# Side-chain preferences at a minibinder interface with chorismate mutase

An exposed leucine, at the point where a loop of the target turns into a helix, lies against both of the binder helices that form this interface. Around it stretches a surface of hydrophobic side chains and arginines. The target is a bacterial chorismate mutase domain-containing protein, and its partner is a 78-residue minibinder.

Target sequence: MTAMTVDTMNENASNTETPEAHISSLRSRIDEIDETILRLWQERAALSQEVGKTRVASGGTRLVLARERQILDRFRAELGEDGVQLALLILRAGRGPL

Starting design: SEVEEYLKALKEILREYVKFGGIKSEDELVEFAVENYGEEFVEVAQHELHHHGEHMSKEELLEIFKETQKEMWKEIMQ

A model of the two together, with the target as the first chain:
């Protein structure tokens, strides 16, 4: 292009997102998703610990291993080996520090 | 048996924990398995024994469980 008109330059400037602006927008959305994941992780861990306490208090049959296998199988089916690794971390969090 | 099926399923999960670095020694495996699955094992084992007119204490069954986990570690590490 050897020349551009003022109108052409204005249109390009008004319609063009820089790579830096696009990356910033994507990172902002990723940060929101990370916050959601962290919140849900904490909520899931608390609920799982409450299930464990409720099971013990009721004197009911423990089904810990069977439940954990179902969770592992689900995560493996969706995410493969990364899913298994993630599920193992999630299950540890659900048991609590004790 | 119900106990054999339980231990087979447990070995599968413990193999994943060892594979991904969550358990790094025989002692860690025994400790982890007792803490997280020991009571369930006792319940499963006592249930099976009761159906055969037998009983073992929680302490006796936990000792058996610990020895089983030591053997399981050796099998996983092969």
């Amino acid at each position: 292009m050897t020349a551009m008109t003022v109108d052409t330059m204005n249109e390009n400037a008004s319609n063009t997102e820089t790579p830096e602006a696009h990356i910033s927008s994507l990172r902002s959305r990723i940060d929101e998703i990370d916050e959601t994941i962290l919140r849900l992780w904490q909520e899931r861990a608390a609920l799982s610990q409450e299930v464990g306490k409720t099971r013990v208090a009721s004197g009911g049959t423990r089904l810990v291993l069977a439940r954990e296998r179902q969770i592992l199988d689900r995560f493996r089916a969706e995410l493969g080996e990364d899913g298994v690794q993630l599920a193992l971390l999630i299950l540890r969090a659900g048991r609590g520090p004790l | 048996s119900e106990v054999e099926e339980y231990l087979k399923a447990l070995k599968e999960i413990l193999r994943e924990y060892v594979k991904f670095g969550g358990i790094k020694s025989e002692d860690e495996l025994v400790e982890f398995a007792v803490e997280n699955y020991g009571e369930e094992f006792v319940e499963v084992a006592q249930h099976e024994l009761h159906h055969h007119g037998e009983h073992m204490s929680k302490e006796e069954l936990l000792e058996i469980f610990k020895e089983t986990q030591k053997e399981m570690w050796k099998e996983i590490m092969q």

All structures and outcomes described here are computed, derived from the interfaces of predicted complexes rather than from measurement. Each variant makes one replacement in the best design so far and is compared with it, and only predicted improvements are carried forward.

## Helix 1 and the adjoining loop

The first variant changes Y to E at position 17, in the binder's helix 1, and is expected to be a stronger binder. Tyrosine rests against the target's L88; glutamate keeps that contact and forms a salt bridge with target R92, which also gains a hydrogen bond to the backbone of binder G22. An acid suits this positive neighborhood, although removing the bulky ring could matter as much. E17 is carried forward.

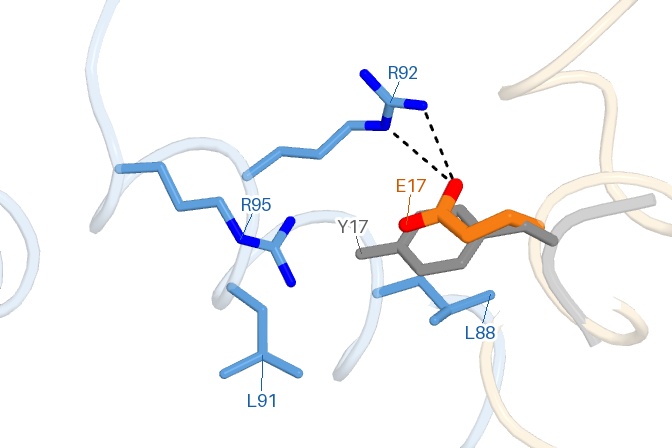
Y to E at position 17, with the old side chain in gray, the new in orange, and target L88, L91, R92 and R95 in blue. Only one of the repeated predictions is pictured each time, with dashes for its possible hydrogen bonds; the text follows the consensus of the predictions, so the two can differ.

In the following loop, G to M at position 22 is predicted to be helpful. Glycine offers only its backbone hydrogen bond to target R92. Methionine preserves the bond and lays its side chain across target L88, L89 and R92, probably covering nonpolar surface that glycine leaves open. M22 joins the best design so far.

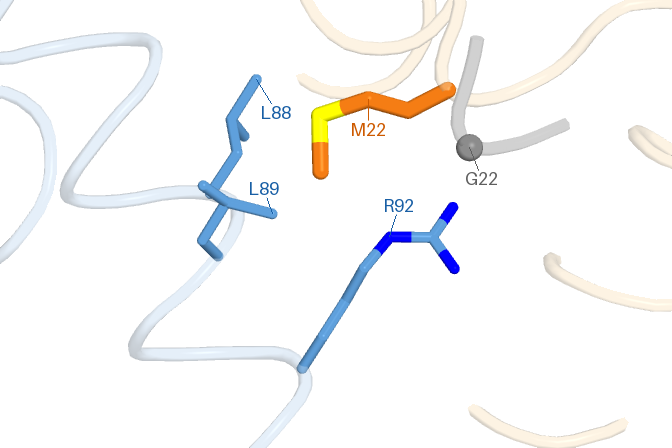
G to M at position 22, beside target L88, L89 and R92.

## Helix 2 and the target's loops

Changing N to M at position 36, in helix 2, gives what is expected to be a weaker binder. Both residues touch target L63 and R95, but methionine lacks asparagine's hydrogen bond to target R62, and binder F32 loses contact with R95. A longer side chain may fit poorly among these arginines.

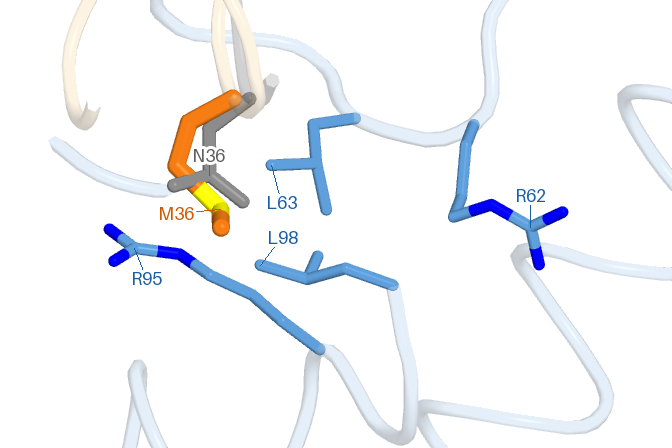
N to M at position 36, with target R62, L63, R95 and L98.

Next door, E to K at position 35 is predicted to make little difference. Glutamate engages target R62 through a salt bridge and a backbone hydrogen bond. Lysine gives these up, stays against target L98 and hydrogen bonds to its backbone. Either the new bond compensates or the old ones contribute little.

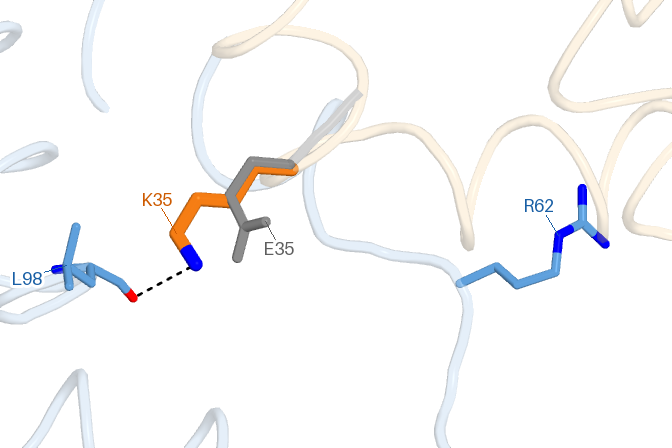
E to K at position 35, near target R62 and L98.

## The contact faces of the two helices

The replacement of L to V at position 10, in helix 1, is predicted to be harmless. Leucine lies against target L65, the exposed leucine, which the shorter valine scarcely reaches. Binder I13 also loses target R69, while binder E39 meets target T61. Close packing from position 10 appears dispensable.

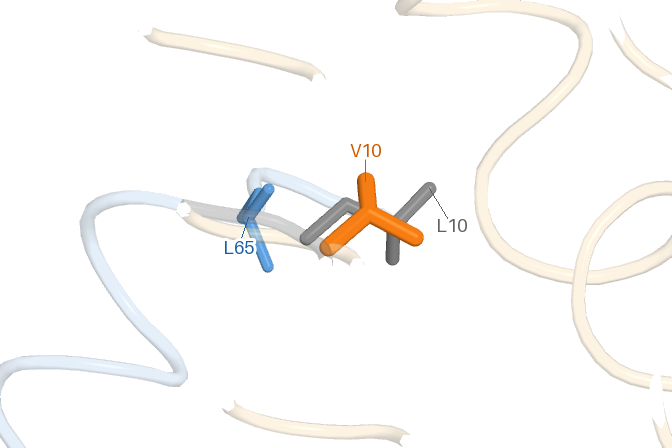
L to V at position 10, opposite target L65.

With E to Y at position 16, the design is expected to bind about as well as before. A hydrogen bond to target R76 replaces the salt bridge, contact with target V84 persists, and binder E43 gains a hydrogen bond to target T61. Tyrosine also removes a negative charge near target E81, so relief of repulsion may offset the lost attraction.

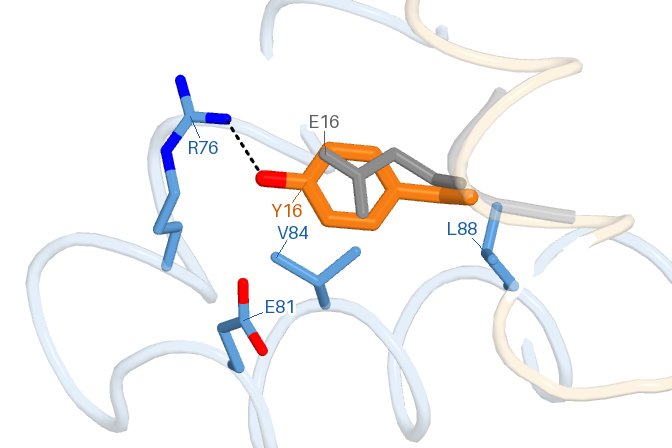
E to Y at position 16, among target R76, E81, V84 and L88.

Early in helix 1, Y to L at position 6 is predicted to be harmful. Leucine still touches target L65, and binder E40 gains contact there, but binder I13 loses both L65 and R69 of the target. The broad aromatic ring may help seat the helix in a way that leucine cannot.

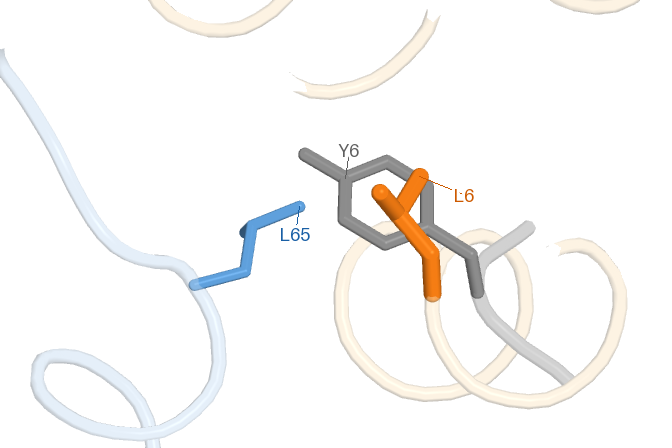
Y to L at position 6, against target L65.

On helix 2, N to T at position 36 leaves predicted binding essentially unchanged. Threonine keeps the contacts with target L63 and R95 without the hydrogen bond to target R62, and binder E35 parts from target L98. Methionine lacks the same bond, so its penalty more likely reflects length or nonpolar character.

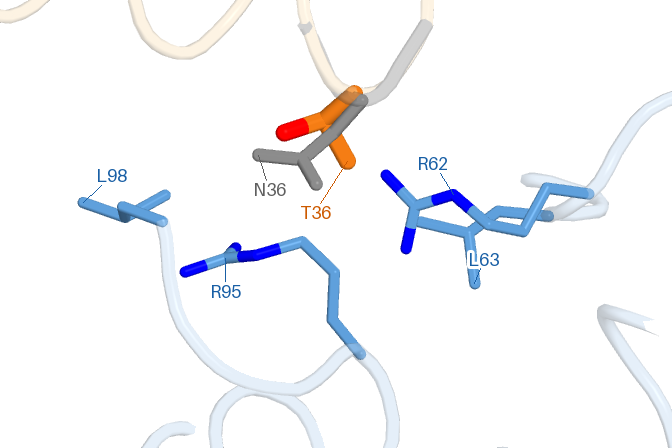
N to T at position 36, with target R62, L63, R95 and L98.

A variant with F to L at position 20, late in helix 1, is expected to be a weaker binder. Phenylalanine spans V84, Q85 and L88 on a target helix, whereas leucine reaches only Q85. Binder F32 also separates from target R95. Hydrophobic character alone seems insufficient without the reach of the ring.

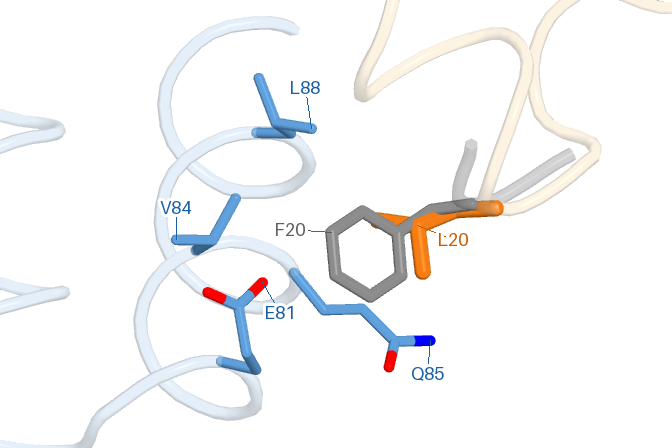
F to L at position 20, facing target E81, V84, Q85 and L88.

At the same site, F to T at position 20 is predicted to be very harmful. Threonine retains target Q85 and L88 but loses V84. The residues it touches do not explain why it fares so badly; plausibly, a small polar side chain buries much less of this patch.

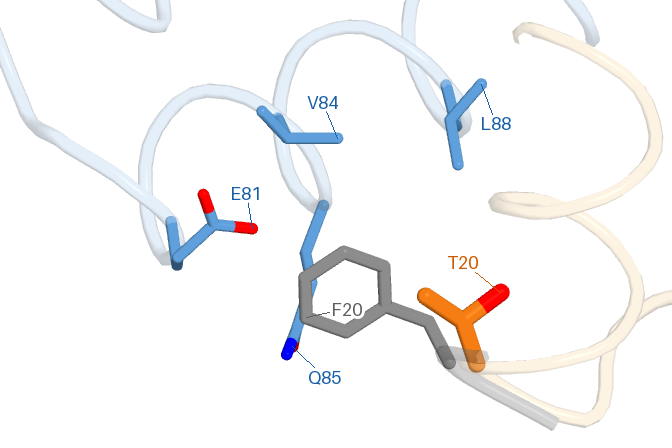
F to T at position 20, facing target E81, V84, Q85 and L88.

## Helix 2 around target T61 to L65

Changing E to R at position 40 is expected to produce a much weaker binder. Glutamate sits against target T61 and V64 and hydrogen bonds to the backbone of L65. Arginine keeps only T61 and brings its positive charge close to target R55. Binder A9 and F32 lose their contacts too, although binder E2 gains a salt bridge with target R62. Carboxylates suit the exposed backbone amides at the start of a helix, a likely role for E40 that arginine cannot fill.

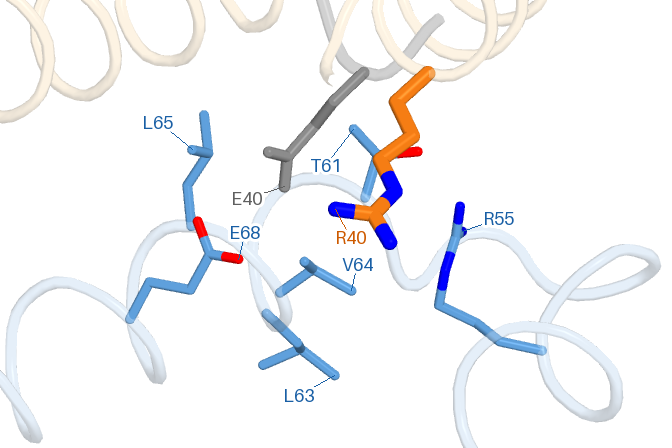
E to R at position 40, with target R55, T61, L63, V64, L65 and E68.

One residue earlier, E to D at position 39 is predicted to be helpful. Glutamate only grazes target T61 and R62, while aspartate settles against T61. The shorter acid has less flexibility to lose on binding, though this modest change in contact offers only a tentative explanation. D39 is retained alongside E17 and M22.

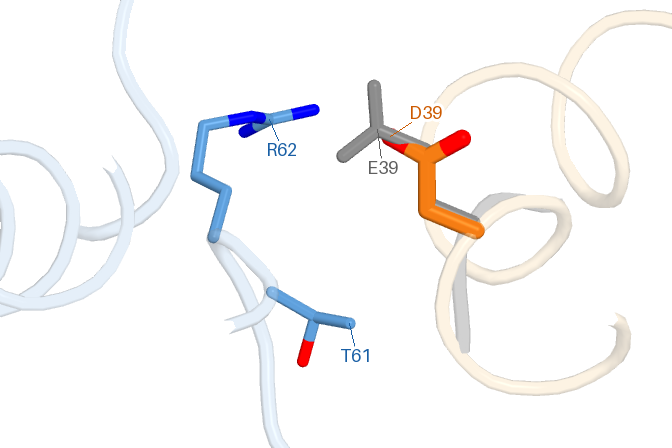
E to D at position 39, beside target T61 and R62.

The replacement of E to Y at position 40 is predicted to be severely harmful. Tyrosine maintains contact with target T61 and V64 but loses the hydrogen bond to the L65 backbone. Contacts shift widely: binder A9 and F32 disengage, binder E16 and F20 gain neighbors, and binder K19 approaches the like-charged target R76. Both replacements at position 40 sacrifice the backbone bond, suggesting that it helps hold the binder in place.

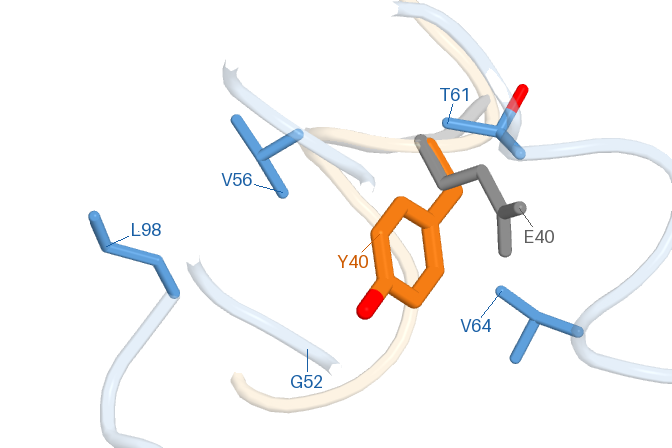
E to Y at position 40, with the old binder laid onto the new pose and target G52, V56, T61, V64 and L98 drawn.

With N to R at position 36, the design is expected to be a weaker binder. Arginine trades the hydrogen bond to target R62 for a salt bridge with target E68, but lies near the positive R55 and R95 of the target. Binder E35 loses its contacts, while binder Y37 and E40 gain some. Repulsion and bulk probably outweigh the gains, consistent with a preference for compact residues here.

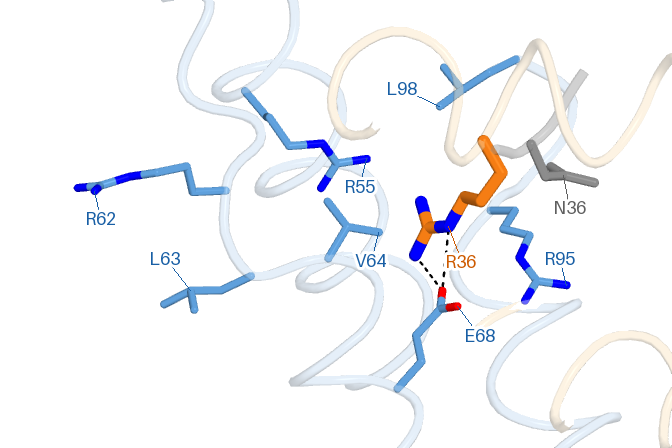
N to R at position 36, among target R55, R62, L63, V64, E68, R95 and L98.

## Around the target's C-terminal region

Trimming E to A at position 35 is predicted to be harmless. The salt bridge with target R62 disappears, but the backbone hydrogen bond to it and the contact with target L98 remain. As with lysine, the acid appears unnecessary.

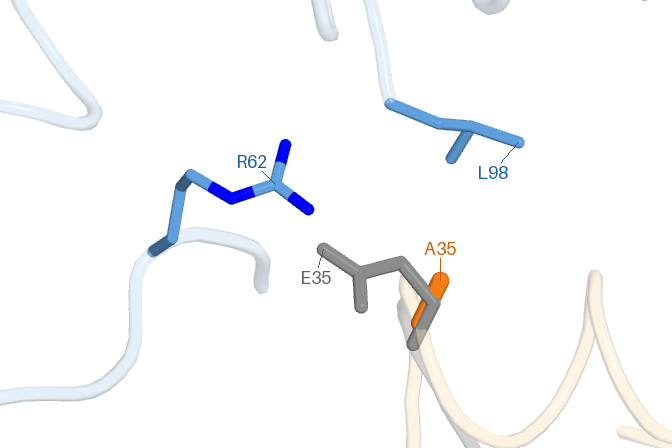
E to A at position 35, near target R62 and L98.

A variant with E to L at position 17 is expected to be neither a stronger nor a weaker binder. Leucine still rests on target L88, while target R92 loses both the salt bridge and its hydrogen bond to the backbone of binder M22. The earlier gain may therefore owe more to removing tyrosine than to adding charge, or M22, introduced since, may make the bridge redundant.

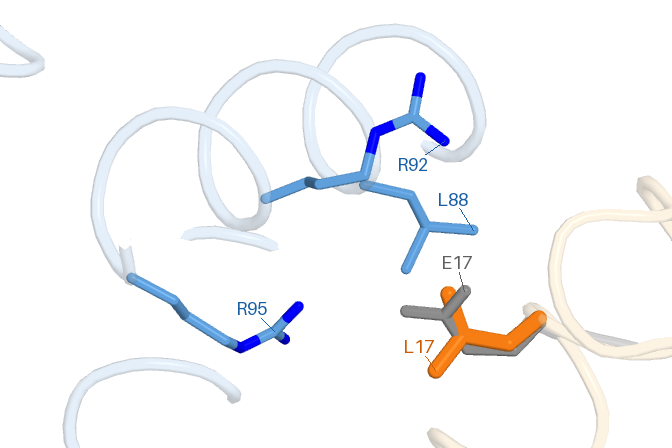
E to L at position 17, beside target L88, R92 and R95.

Changing E to M at position 35 is predicted to be neutral. Like alanine, methionine forgoes the salt bridge but keeps the backbone bond to target R62 and the contact with target L98. Side-chain identity seems to count for little here.

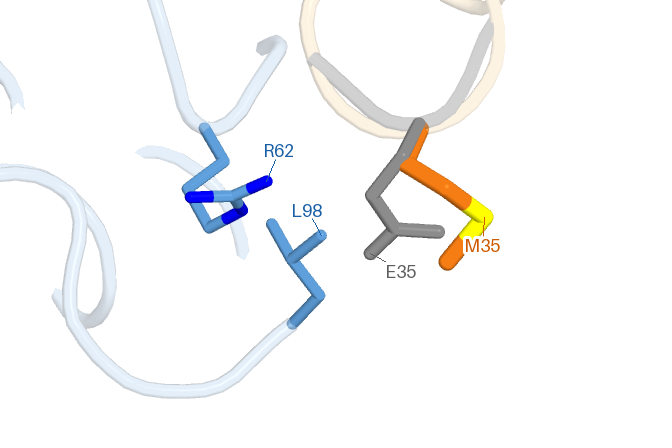
E to M at position 35, near target R62 and L98.

Earlier in helix 2, F to A at position 32 is predicted to be harmless. Phenylalanine leans on target R95, whereas alanine makes no consistent contact, and binder E17 and M22 lose their polar links to target R92. This tolerance suggests that the loss of the F32 contact in several earlier variants is not the main cause of their decline.

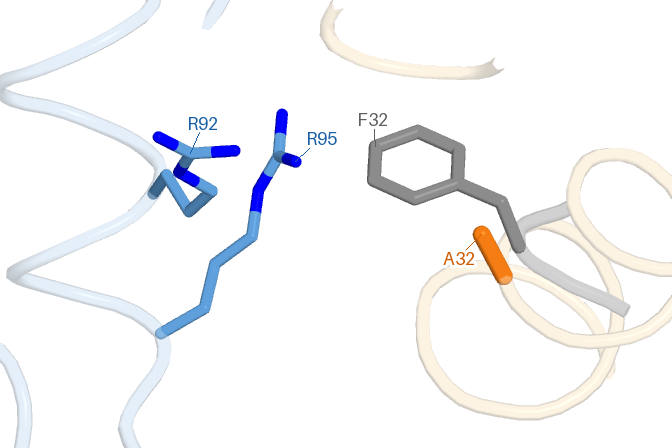
F to A at position 32, with target R92 and R95.

## The interface as a whole

The best design overall combines Y to E at position 17, G to M at position 22 and E to D at position 39. It is expected to be a much stronger binder than the starting design, and its interface is predicted with confidence.

Final design: SEVEEYLKALKEILREEVKFGMIKSEDELVEFAVENYGDEFVEVAQHELHHHGEHMSKEELLEIFKETQKEMWKEIMQ

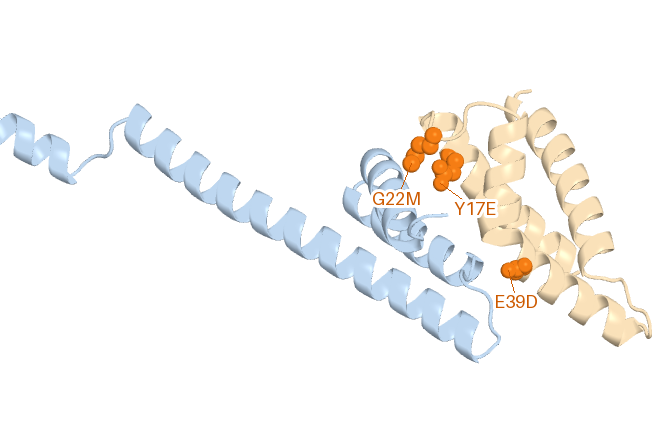
The final complex, with the target in pale blue, the binder in pale orange and the side chains that differ from the start as orange spheres.

The predictions favor a binder that grips two regions. Around target L65, they favor tyrosine over leucine at binder position 6, aspartate at 39 and, above all, glutamate at 40 to accept a hydrogen bond from the target's backbone. Along the target helix from V84 to R92, they favor a broad phenylalanine ring at binder position 20, methionine packing at 22, and glutamate or leucine at 17. Position 36 suits a compact polar residue, either asparagine or threonine, while positions 10, 16, 32 and 35 tolerate the replacements tried.

They disfavor smaller, nonaromatic side chains at positions 6 and 20, long ones at 36, and the loss of glutamate at 40. Although the site is rich in arginine, the salt bridges from binder positions 16, 17 and 35 can each be given up at little predicted cost, so hydrophobic coverage and the bond to the target's backbone appear to deserve priority.